Target, the Aste57867_16043 protein of Aphanomyces (possibly a single domain of it): MLYREAAALVEDAAAYESRGEYERAAETFILAASGLESATDSEPDPKIQQLLRIKAREVESWGVNLYAWLEQGQPGTVPVRRAGSVLVVAETH

Starting antibody Fv: VH: EVQLQQSGPELVKPGASVKISCKASGYEFTSYRMNWMKQSPEKSLEWIGEIHPSDGVTTDNQKFKAKATLTVDKSSSTAYMQLKSLTSEDSAVYYCARGRGLYWGQGTSVTVSS VL: DIVLTQSPASLAVSLGQRATISCRASESLRLVTINFLQWYQQKPGQPPKVLIYAASNPSSGVPARFSGSGSGTDFSLNIHPVEEDDIAMYFCQQLVGTKRTFGGGTKLEIK

Predicted structure:
Amino acid sequence: MLYREAAALVEDAAAYESRGEYERAAETFILAASGLESATDSEPDPKIQQLLRIKAREVESWGVNLYAWLEQGQPGTVPVRRAGSVLVVAETH
Amino acid sequence: EVQLQQSGPELVKPGASVKISCKASGYEFTSYRMNWMKQSPEKSLEWIGEIHPSDGVTTDNQKFKAKATLTVDKSSSTAYMQLKSLTSEDSAVYYCARGRGLYWGQGTSVTVSS
Amino acid sequence: DIVLTQSPASLAVSLGQRATISCRASESLRLVTINFLQWYQQKPGQPPKVLIYAASNPSSGVPARFSGSGSGTDFSLNIHPVEEDDIAMYFCQQLVGTKRTFGGGTKLEIK
């Protein structure tokens, strides 16, 4: 999957989340994370490859945290997505 | 508190159709997809398909595409599965399950008598 | 389709001993760092109940004697010590592909 396609899926997932479509958001975040991981296959710069892997893990955790919250019956409030300590520079490609 | 209540057992003749209901309560019906599974007498489980209650969009297992039709009624928080052209191979227990399977209905036994 | 092969199909274990059930996938169930495999318990006359999600995480209220392990294509459910209440069918399920698939099931009995 190309980086731009994966980034678009992240935006789609955020839109689902903002509308309260949390299961769709979780699934779309997981798909986006897989796409970000696969985008390393076409990235020649090892620094950018590592930033993509960090972002992929972050996006995966967003999907997994939503699923865990959903599977527990939505206790309390929806999990807050935390931006990582390193912003993914690839979003500016 | 979350419950999926399925319709009762069905005893039907070959060639008939049956419509199984799955009434959801204790949660926001449109927040989770509804899955349907078939459990054969040998206990094997097969995924039939899923439906999003928010817009009625389905994803079907190709094996069951001609056999099963999935629908929802948002006003009654009820999912439906219609099985058509029944044969003895369709005799099974059918389950609805919410999302990734935390909650399952109690099952609906379908027996196709020859 | 992702094929899940469970073994054994049937297992008889003495009370207090260890039961180990294997699930092997035809494709990796790991997307990035998480393995999308679930374990279910189905007691006679009841629907399946999730025991383990994401390969190794116990579902709420699941006794500590149930544990899951494995990664990629090879996974195990471990029950130790086995209790009489554990007589059931056990299934693995993958949640990676768009088409959900289940293992063939393992029947656990007490010797």

The site is a largely helical surface rich in glutamate. The heavy chain (HC) meets target Glu23, Arg24 and Glu27 along with Tyr67, Leu70, Glu71 and Gln74, while CDR-L1 of the light chain (LC) lies across the helical stretches from Ile30 to Glu37 and from Ala56 to Val64. Antibody residues carry the label HC or LC and are numbered sequentially along each chain; unlabeled residues belong to the target. All structures and effects on binding are computed rather than measured. Each mutant is made from, and compared with, the current lead, which at first is the starting Fv.

HC R100L is predicted to destabilize the complex severely. In CDR-H3, HC Arg100 rests against Tyr67 and hydrogen bonds through its backbone to Glu71. With leucine there, no reliable binding mode emerges. A long, positive side chain plausibly suits these acidic surroundings better than a short hydrocarbon.

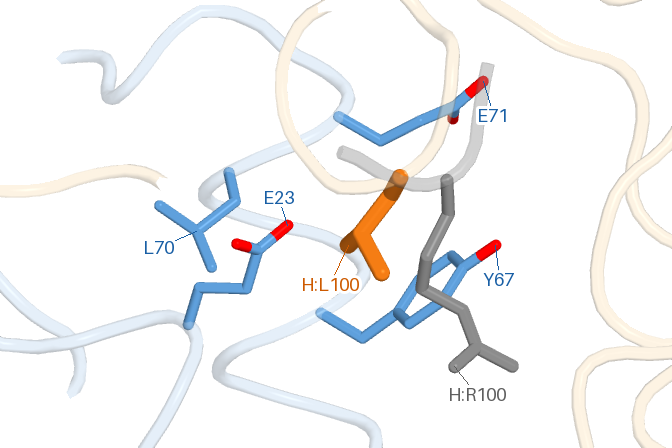
HC R100L near Glu23, Tyr67, Leu70 and Glu71, with the old side chain gray, the new one orange and target residues blue. These views use one predicted model apiece and draw its polar contacts as dashes; the text goes by what most predictions agree on, which may be fewer bonds.

The double mutant HC S54P and D55W is strongly disfavored by the calculation. In CDR-H2, HC Ser54 only grazes Arg24, whereas HC Asp55 forms a salt bridge with it. The mutant cannot be placed on the target with confidence. Loss of the ion pair, the bulk of tryptophan and the backbone restraint of proline could each contribute.

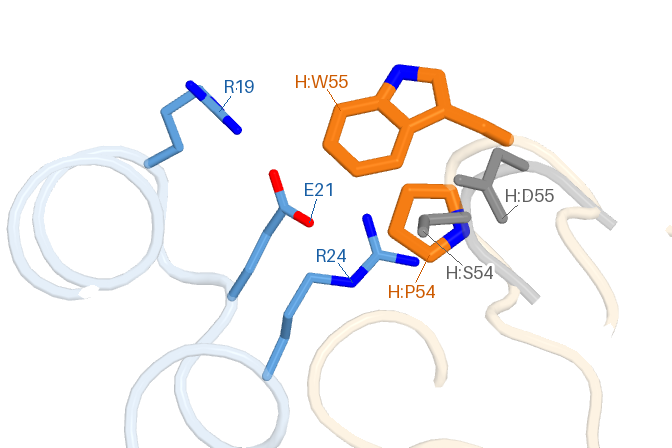
HC S54P and D55W beside target Arg19, Glu21 and Arg24.

Combining HC D55L with LC V32Y gives a much poorer predicted binder. The first mutation removes the charged partner of Arg24. The second puts a large ring where LC Val32 nestles among Ala33, Glu37, Ala56, Arg57 and Glu60, and may crowd that spot. No dependable structure results, and the two effects cannot be separated.

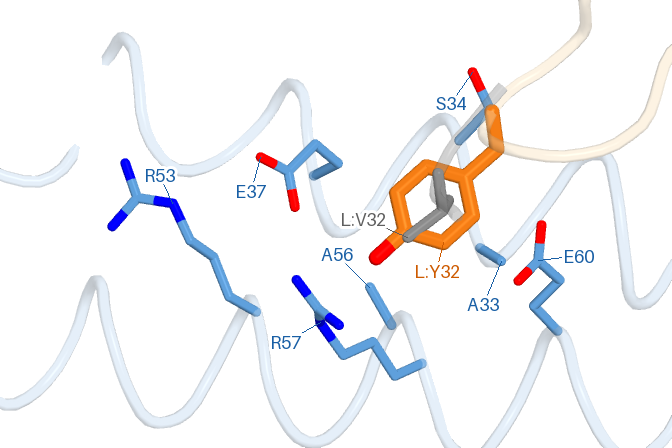
LC V32Y among target Ala33, Glu37, Ala56, Arg57 and Glu60.

Together, HC H52Y and L102F are predicted to stabilize the complex greatly. HC Tyr52 keeps the histidine's packing on Arg24 and adds a hydrogen bond to Glu27, presumably through the longer reach of its hydroxyl. HC Phe102 lies against Glu71, as the leucine does. Elsewhere, HC Ser31 gains hydrogen bonds to Glu23 and Gln74, and HC Ser54 to Glu21, while LC Val32 loses its backbone bond to Glu60. The gain belongs to the pair, and this mutant becomes the current lead.

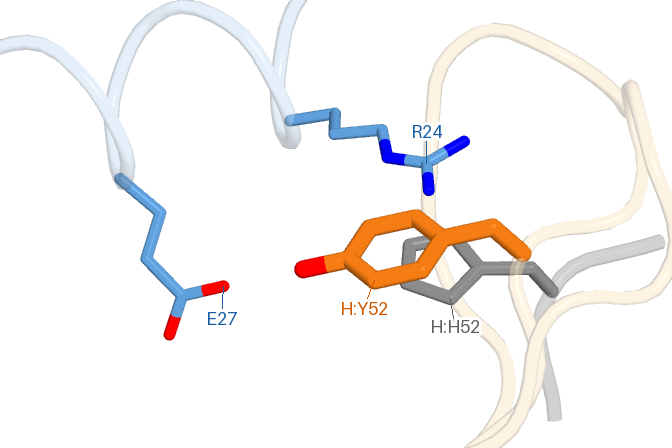
HC H52Y with target Arg24 and Glu27.

LC F36L is predicted to be tolerated, without benefit, and is not kept. The ring of LC Phe36 contacts Ile30, which leucine scarcely reaches. In the other chain, HC Arg100 gains a salt bridge to Glu27 as HC Tyr52 loses its bond there. The aromatic contact with Ile30 appears to be dispensable.

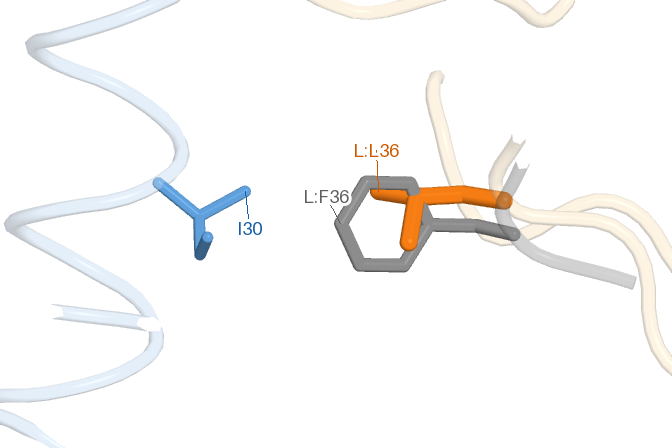
LC F36L next to target Ile30.

HC Y32K with G99L is heavily disfavored by the calculation. In CDR-H1, HC Tyr32 covers Leu70 and hydrogen bonds to its backbone, while HC Gly99 in CDR-H3 just brushes Glu23. The mutant has no well-defined binding mode, so it is unclear whether losing the ring, enlarging the glycine or both are responsible.

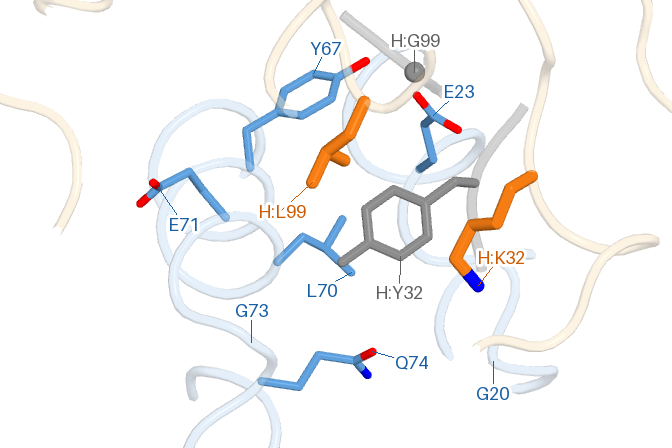
HC Y32K and G99L near target Glu23, Tyr67, Leu70, Glu71 and Gln74.

HC S31Y yields a poorer predicted binder. The main-chain hydrogen bond to Glu23 survives, but the serine's bond to Gln74 gives way to packing against Tyr22 and Gln74. A small side chain may fit this position better, although HC Tyr32 picks up a bond to Gln74 and the contacts do not fully explain the decline.

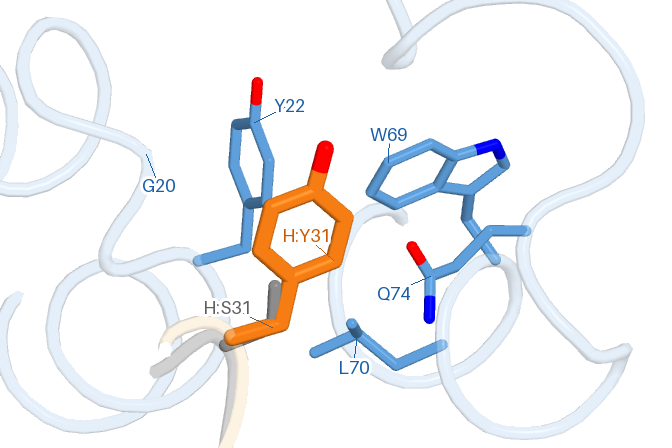
HC S31Y with target Tyr22, Trp69, Leu70 and Gln74.

Pairing HC F102Y with LC F36D leaves predicted binding about the same, and the current lead stands. HC Tyr102 meets Glu71 much as phenylalanine does, and LC Asp36 makes no lasting contact with the target. HC Arg100 again replaces HC Tyr52 as a partner of Glu27. The result supports the view that packing on Ile30 matters little.

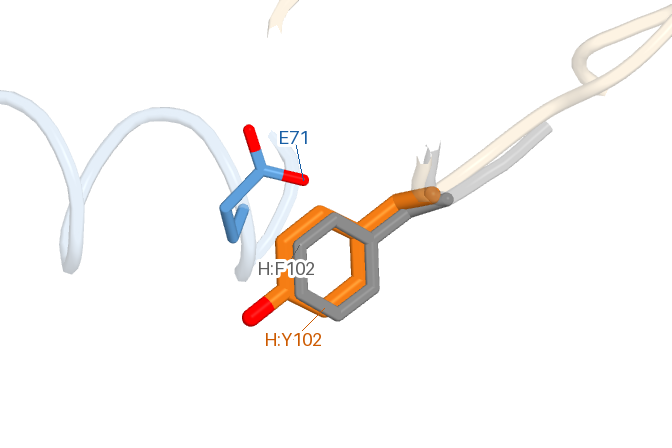
HC F102Y beside target Glu71.

LC V32N is predicted to be damaging. Asparagine still touches Ala33 and Glu60 but loses the valine's contacts with Glu37, Ala56 and Arg57, and nearby LC Ile34 gives up its backbone hydrogen bond to Glu60. Alanine methyl groups and the aliphatic stems of charged residues probably form a nonpolar niche that a polar amide fills poorly.

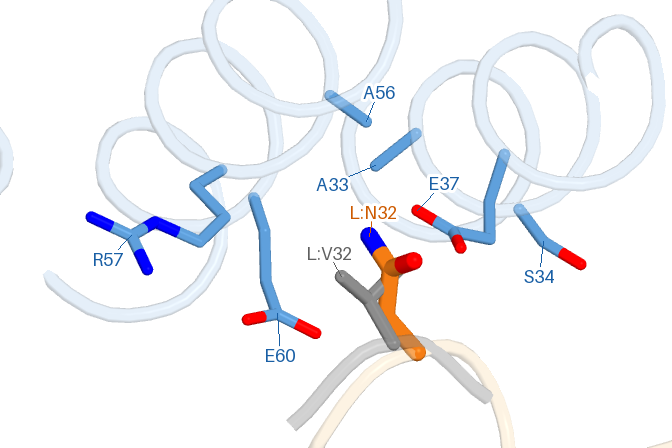
LC V32N among target Ala33, Glu37, Ala56, Arg57 and Glu60.

HC D55S with V57T brings a large predicted destabilization. HC Ser55 cannot form the salt bridge to Arg24 and only skims that residue. HC Thr57 packs more closely on Arg24 than valine does, and the repulsion between HC Asp55 and Glu21 disappears, but these do not compensate. The lost ion pair is the likeliest cause, consistent with the earlier replacements of HC Asp55, though each comes with a second mutation.

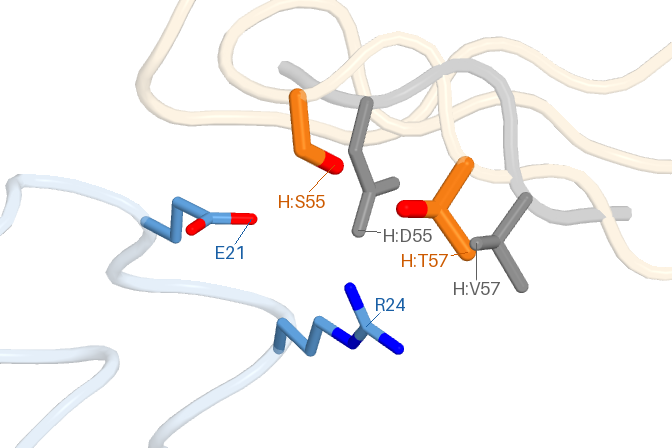
HC D55S and V57T with target Glu21 and Arg24.

HC E28T with Y32R is neutral in the calculation and is not carried forward. HC Glu28 has only a glancing contact with Gln74 to lose. HC Arg32 stays against Leu70 and exchanges the tyrosine's bond to that residue's backbone for salt bridges to Glu23 and Glu71. These may offset that loss and the hydrogen bonds lost by HC Ser31 and HC Tyr52. Positive charge alone is thus unlikely to explain the result of the earlier mutant containing HC Y32K.

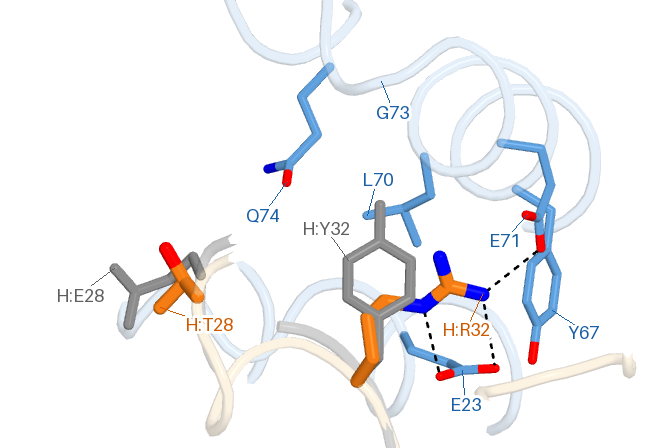
HC E28T and Y32R near target Glu23, Leu70, Glu71 and Gln74.

With HC R100I and LC V32I, the antibody is a far poorer predicted binder. LC Ile32 keeps all of the valine's packing and restores the backbone bond to Glu60. HC Ile100 still rests on Tyr67, while HC Tyr52 loses its bond to Glu27. Such modest changes in contact do not account for so large a drop. Given the result of HC R100L, removal of the arginine from its acidic surroundings is the more probable cause.

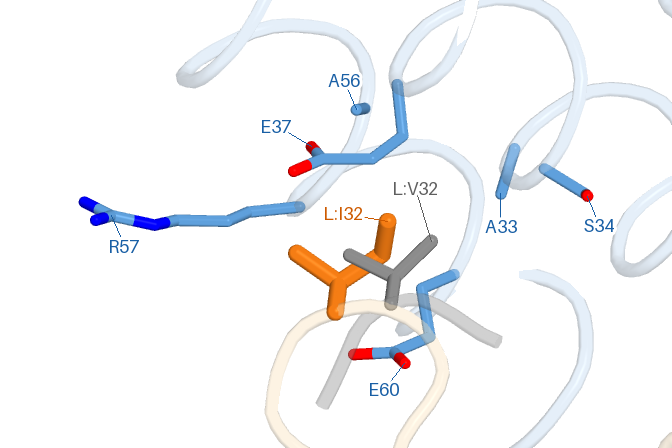
LC V32I among target Ala33, Glu37, Ala56, Arg57 and Glu60.

The mutant carrying HC T30I and F102K is a better predicted binder and becomes the current lead. HC Ile30, like the threonine, only skirts the target around Gly20 and Glu21. HC Lys102 keeps the packing on Glu71 and adds a hydrogen bond to its backbone, bringing positive charge to an acidic patch. HC Arg100 gains a salt bridge to Glu27 and a hydrogen bond to Tyr67, while HC Tyr52 loses its bond to Glu27. The contacts point toward the lysine, but the pair does not isolate it.

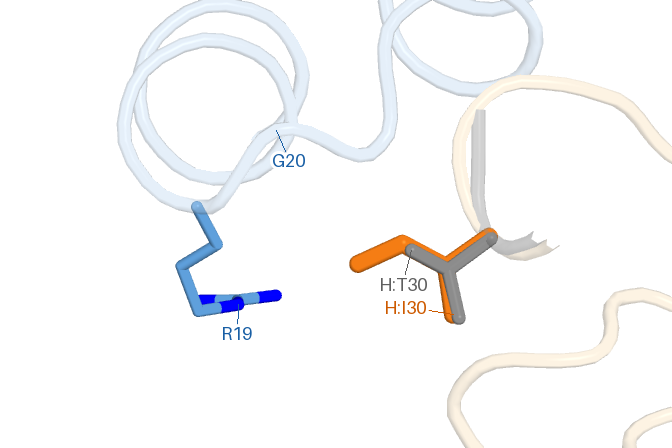
HC T30I beside target Arg19 and Gly20.

HC Y52H with R100Y is predicted to be highly damaging. The restored HC His52 packs against Arg24 and hydrogen bonds to it. HC Tyr100 spreads over Glu23, Tyr67, Leu70 and Glu71 but lacks the arginine's salt bridge to Glu27 and bond to Tyr67. The antibody shifts, breaking the hydrogen bonds of HC Ser31 and the bond from HC Tyr32 to Leu70. Broader packing seems a poor exchange for these polar links, though either mutation may contribute.

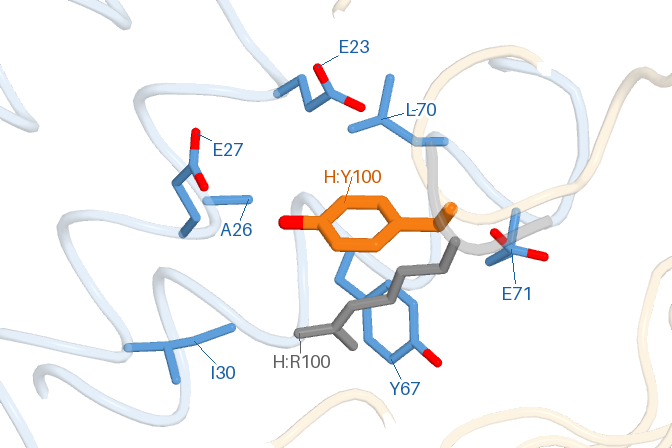
HC R100Y among target Glu23, Glu27, Tyr67, Leu70 and Glu71.

HC R33N is favored by the calculation and joins the current lead. In CDR-H1, asparagine preserves the backbone hydrogen bond and packing with Glu23, but surrenders the salt bridges to Glu23 and Glu27 and a bond to Tyr67. HC Tyr52 regains its bond to Glu27, while HC Arg100 loses its salt bridge and HC Glu50 sits close to the like charges of Glu23 and Glu27. These contacts do not readily explain the gain. Perhaps the smaller, neutral side chain is easier to bury here.

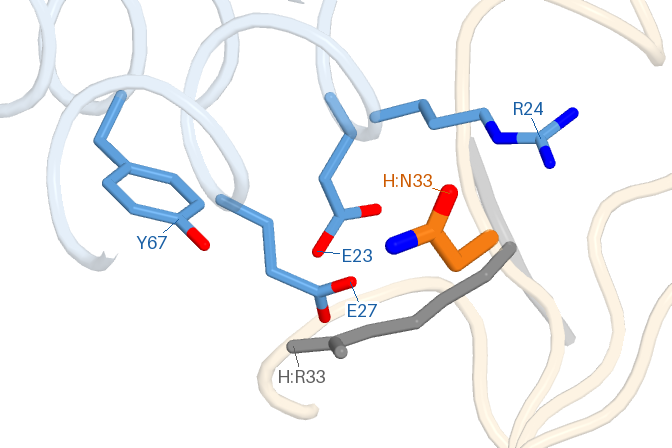
HC R33N with target Glu23, Arg24, Glu27 and Tyr67.

HC G99L together with LC F36I makes no clear difference to predicted binding, and neither mutation is kept. Where glycine only brushes Glu23, HC Leu99 lies against Tyr67, Leu70 and Glu71, while LC Ile36 loses touch with Ile30. Leucine can evidently fit in this background. That casts some suspicion on HC Y32K in the earlier double mutant, although the surrounding sequence now differs.

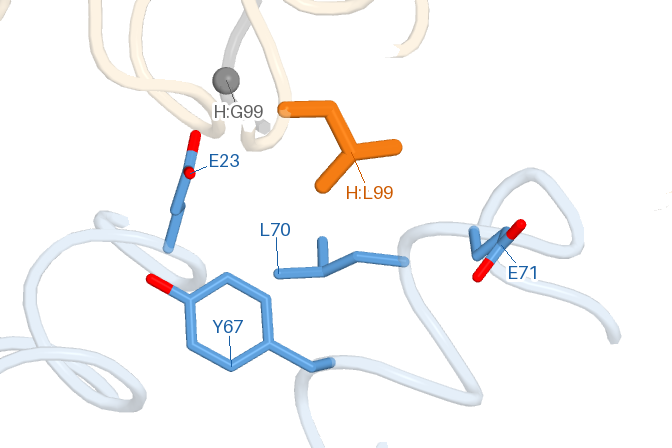
HC G99L near target Glu23, Tyr67, Leu70 and Glu71.

The pair HC I30T and LC P58L is predicted to be tolerated but offers no advantage, so the current lead is unchanged. The restored HC Thr30 remains at the fringe of the site by Gly20 and Glu21, and neither residue at LC position 58, in CDR-L2, makes a persistent target contact. Since the isoleucine can be removed without apparent cost, HC F102K is the likelier source of the gain they bring together.

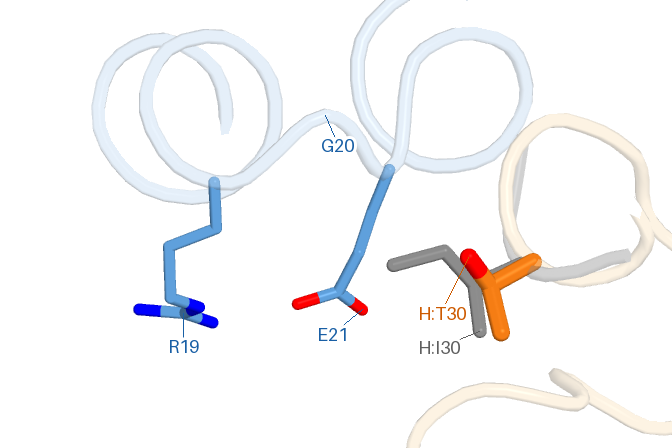
HC I30T beside target Arg19, Gly20 and Glu21.

The best design overall carries HC T30I, R33N, H52Y and L102K, with the light chain unaltered. It is a far better predicted binder than the starting Fv, and its interface is modelled with confidence.

Final antibody Fv: VH: EVQLQQSGPELVKPGASVKISCKASGYEFISYNMNWMKQSPEKSLEWIGEIYPSDGVTTDNQKFKAKATLTVDKSSSTAYMQLKSLTSEDSAVYYCARGRGKYWGQGTSVTVSS VL: DIVLTQSPASLAVSLGQRATISCRASESLRLVTINFLQWYQQKPGQPPKVLIYAASNPSSGVPARFSGSGSGTDFSLNIHPVEEDDIAMYFCQQLVGTKRTFGGGTKLEIK

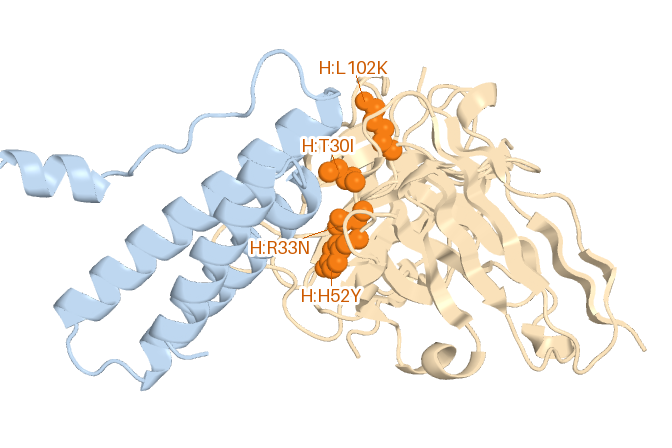
The whole final complex, with the target pale blue, the antibody pale orange and the side chains that differ from the start as orange spheres.

The predictions favor a binder that meets this site with well-placed polar groups and one snug nonpolar contact. In CDR-H3 they call for arginine at HC position 100, against Tyr67 and near the glutamates: every mutant with leucine, isoleucine or tyrosine there fares much worse. HC position 102 accepts several side chains against Glu71, with lysine apparently the best of those tried. In CDR-H2 they favor aspartate at HC position 55 to pair with Arg24, and probably tyrosine at HC position 52 to span Arg24 and Glu27. CDR-H1 holds Glu23 through its backbone and does better with serine than tyrosine at HC position 31, and with asparagine than arginine at HC position 33, so more salt bridges are not always an advantage. Between them, either tyrosine or arginine at HC position 32 can cover Leu70.

On the light chain, the predictions favor a compact aliphatic residue such as valine at LC position 32, in the niche by Ala33 and Ala56, with the backbone of LC residues 32 to 34 hydrogen bonded to Glu60. LC position 36 and the peripheral HC positions 28 and 30 appear permissive. The changes to avoid are removing the charge of HC Arg100 or HC Asp55, adding a large ring at HC position 31, and placing a polar, or probably a bulky, side chain at LC position 32.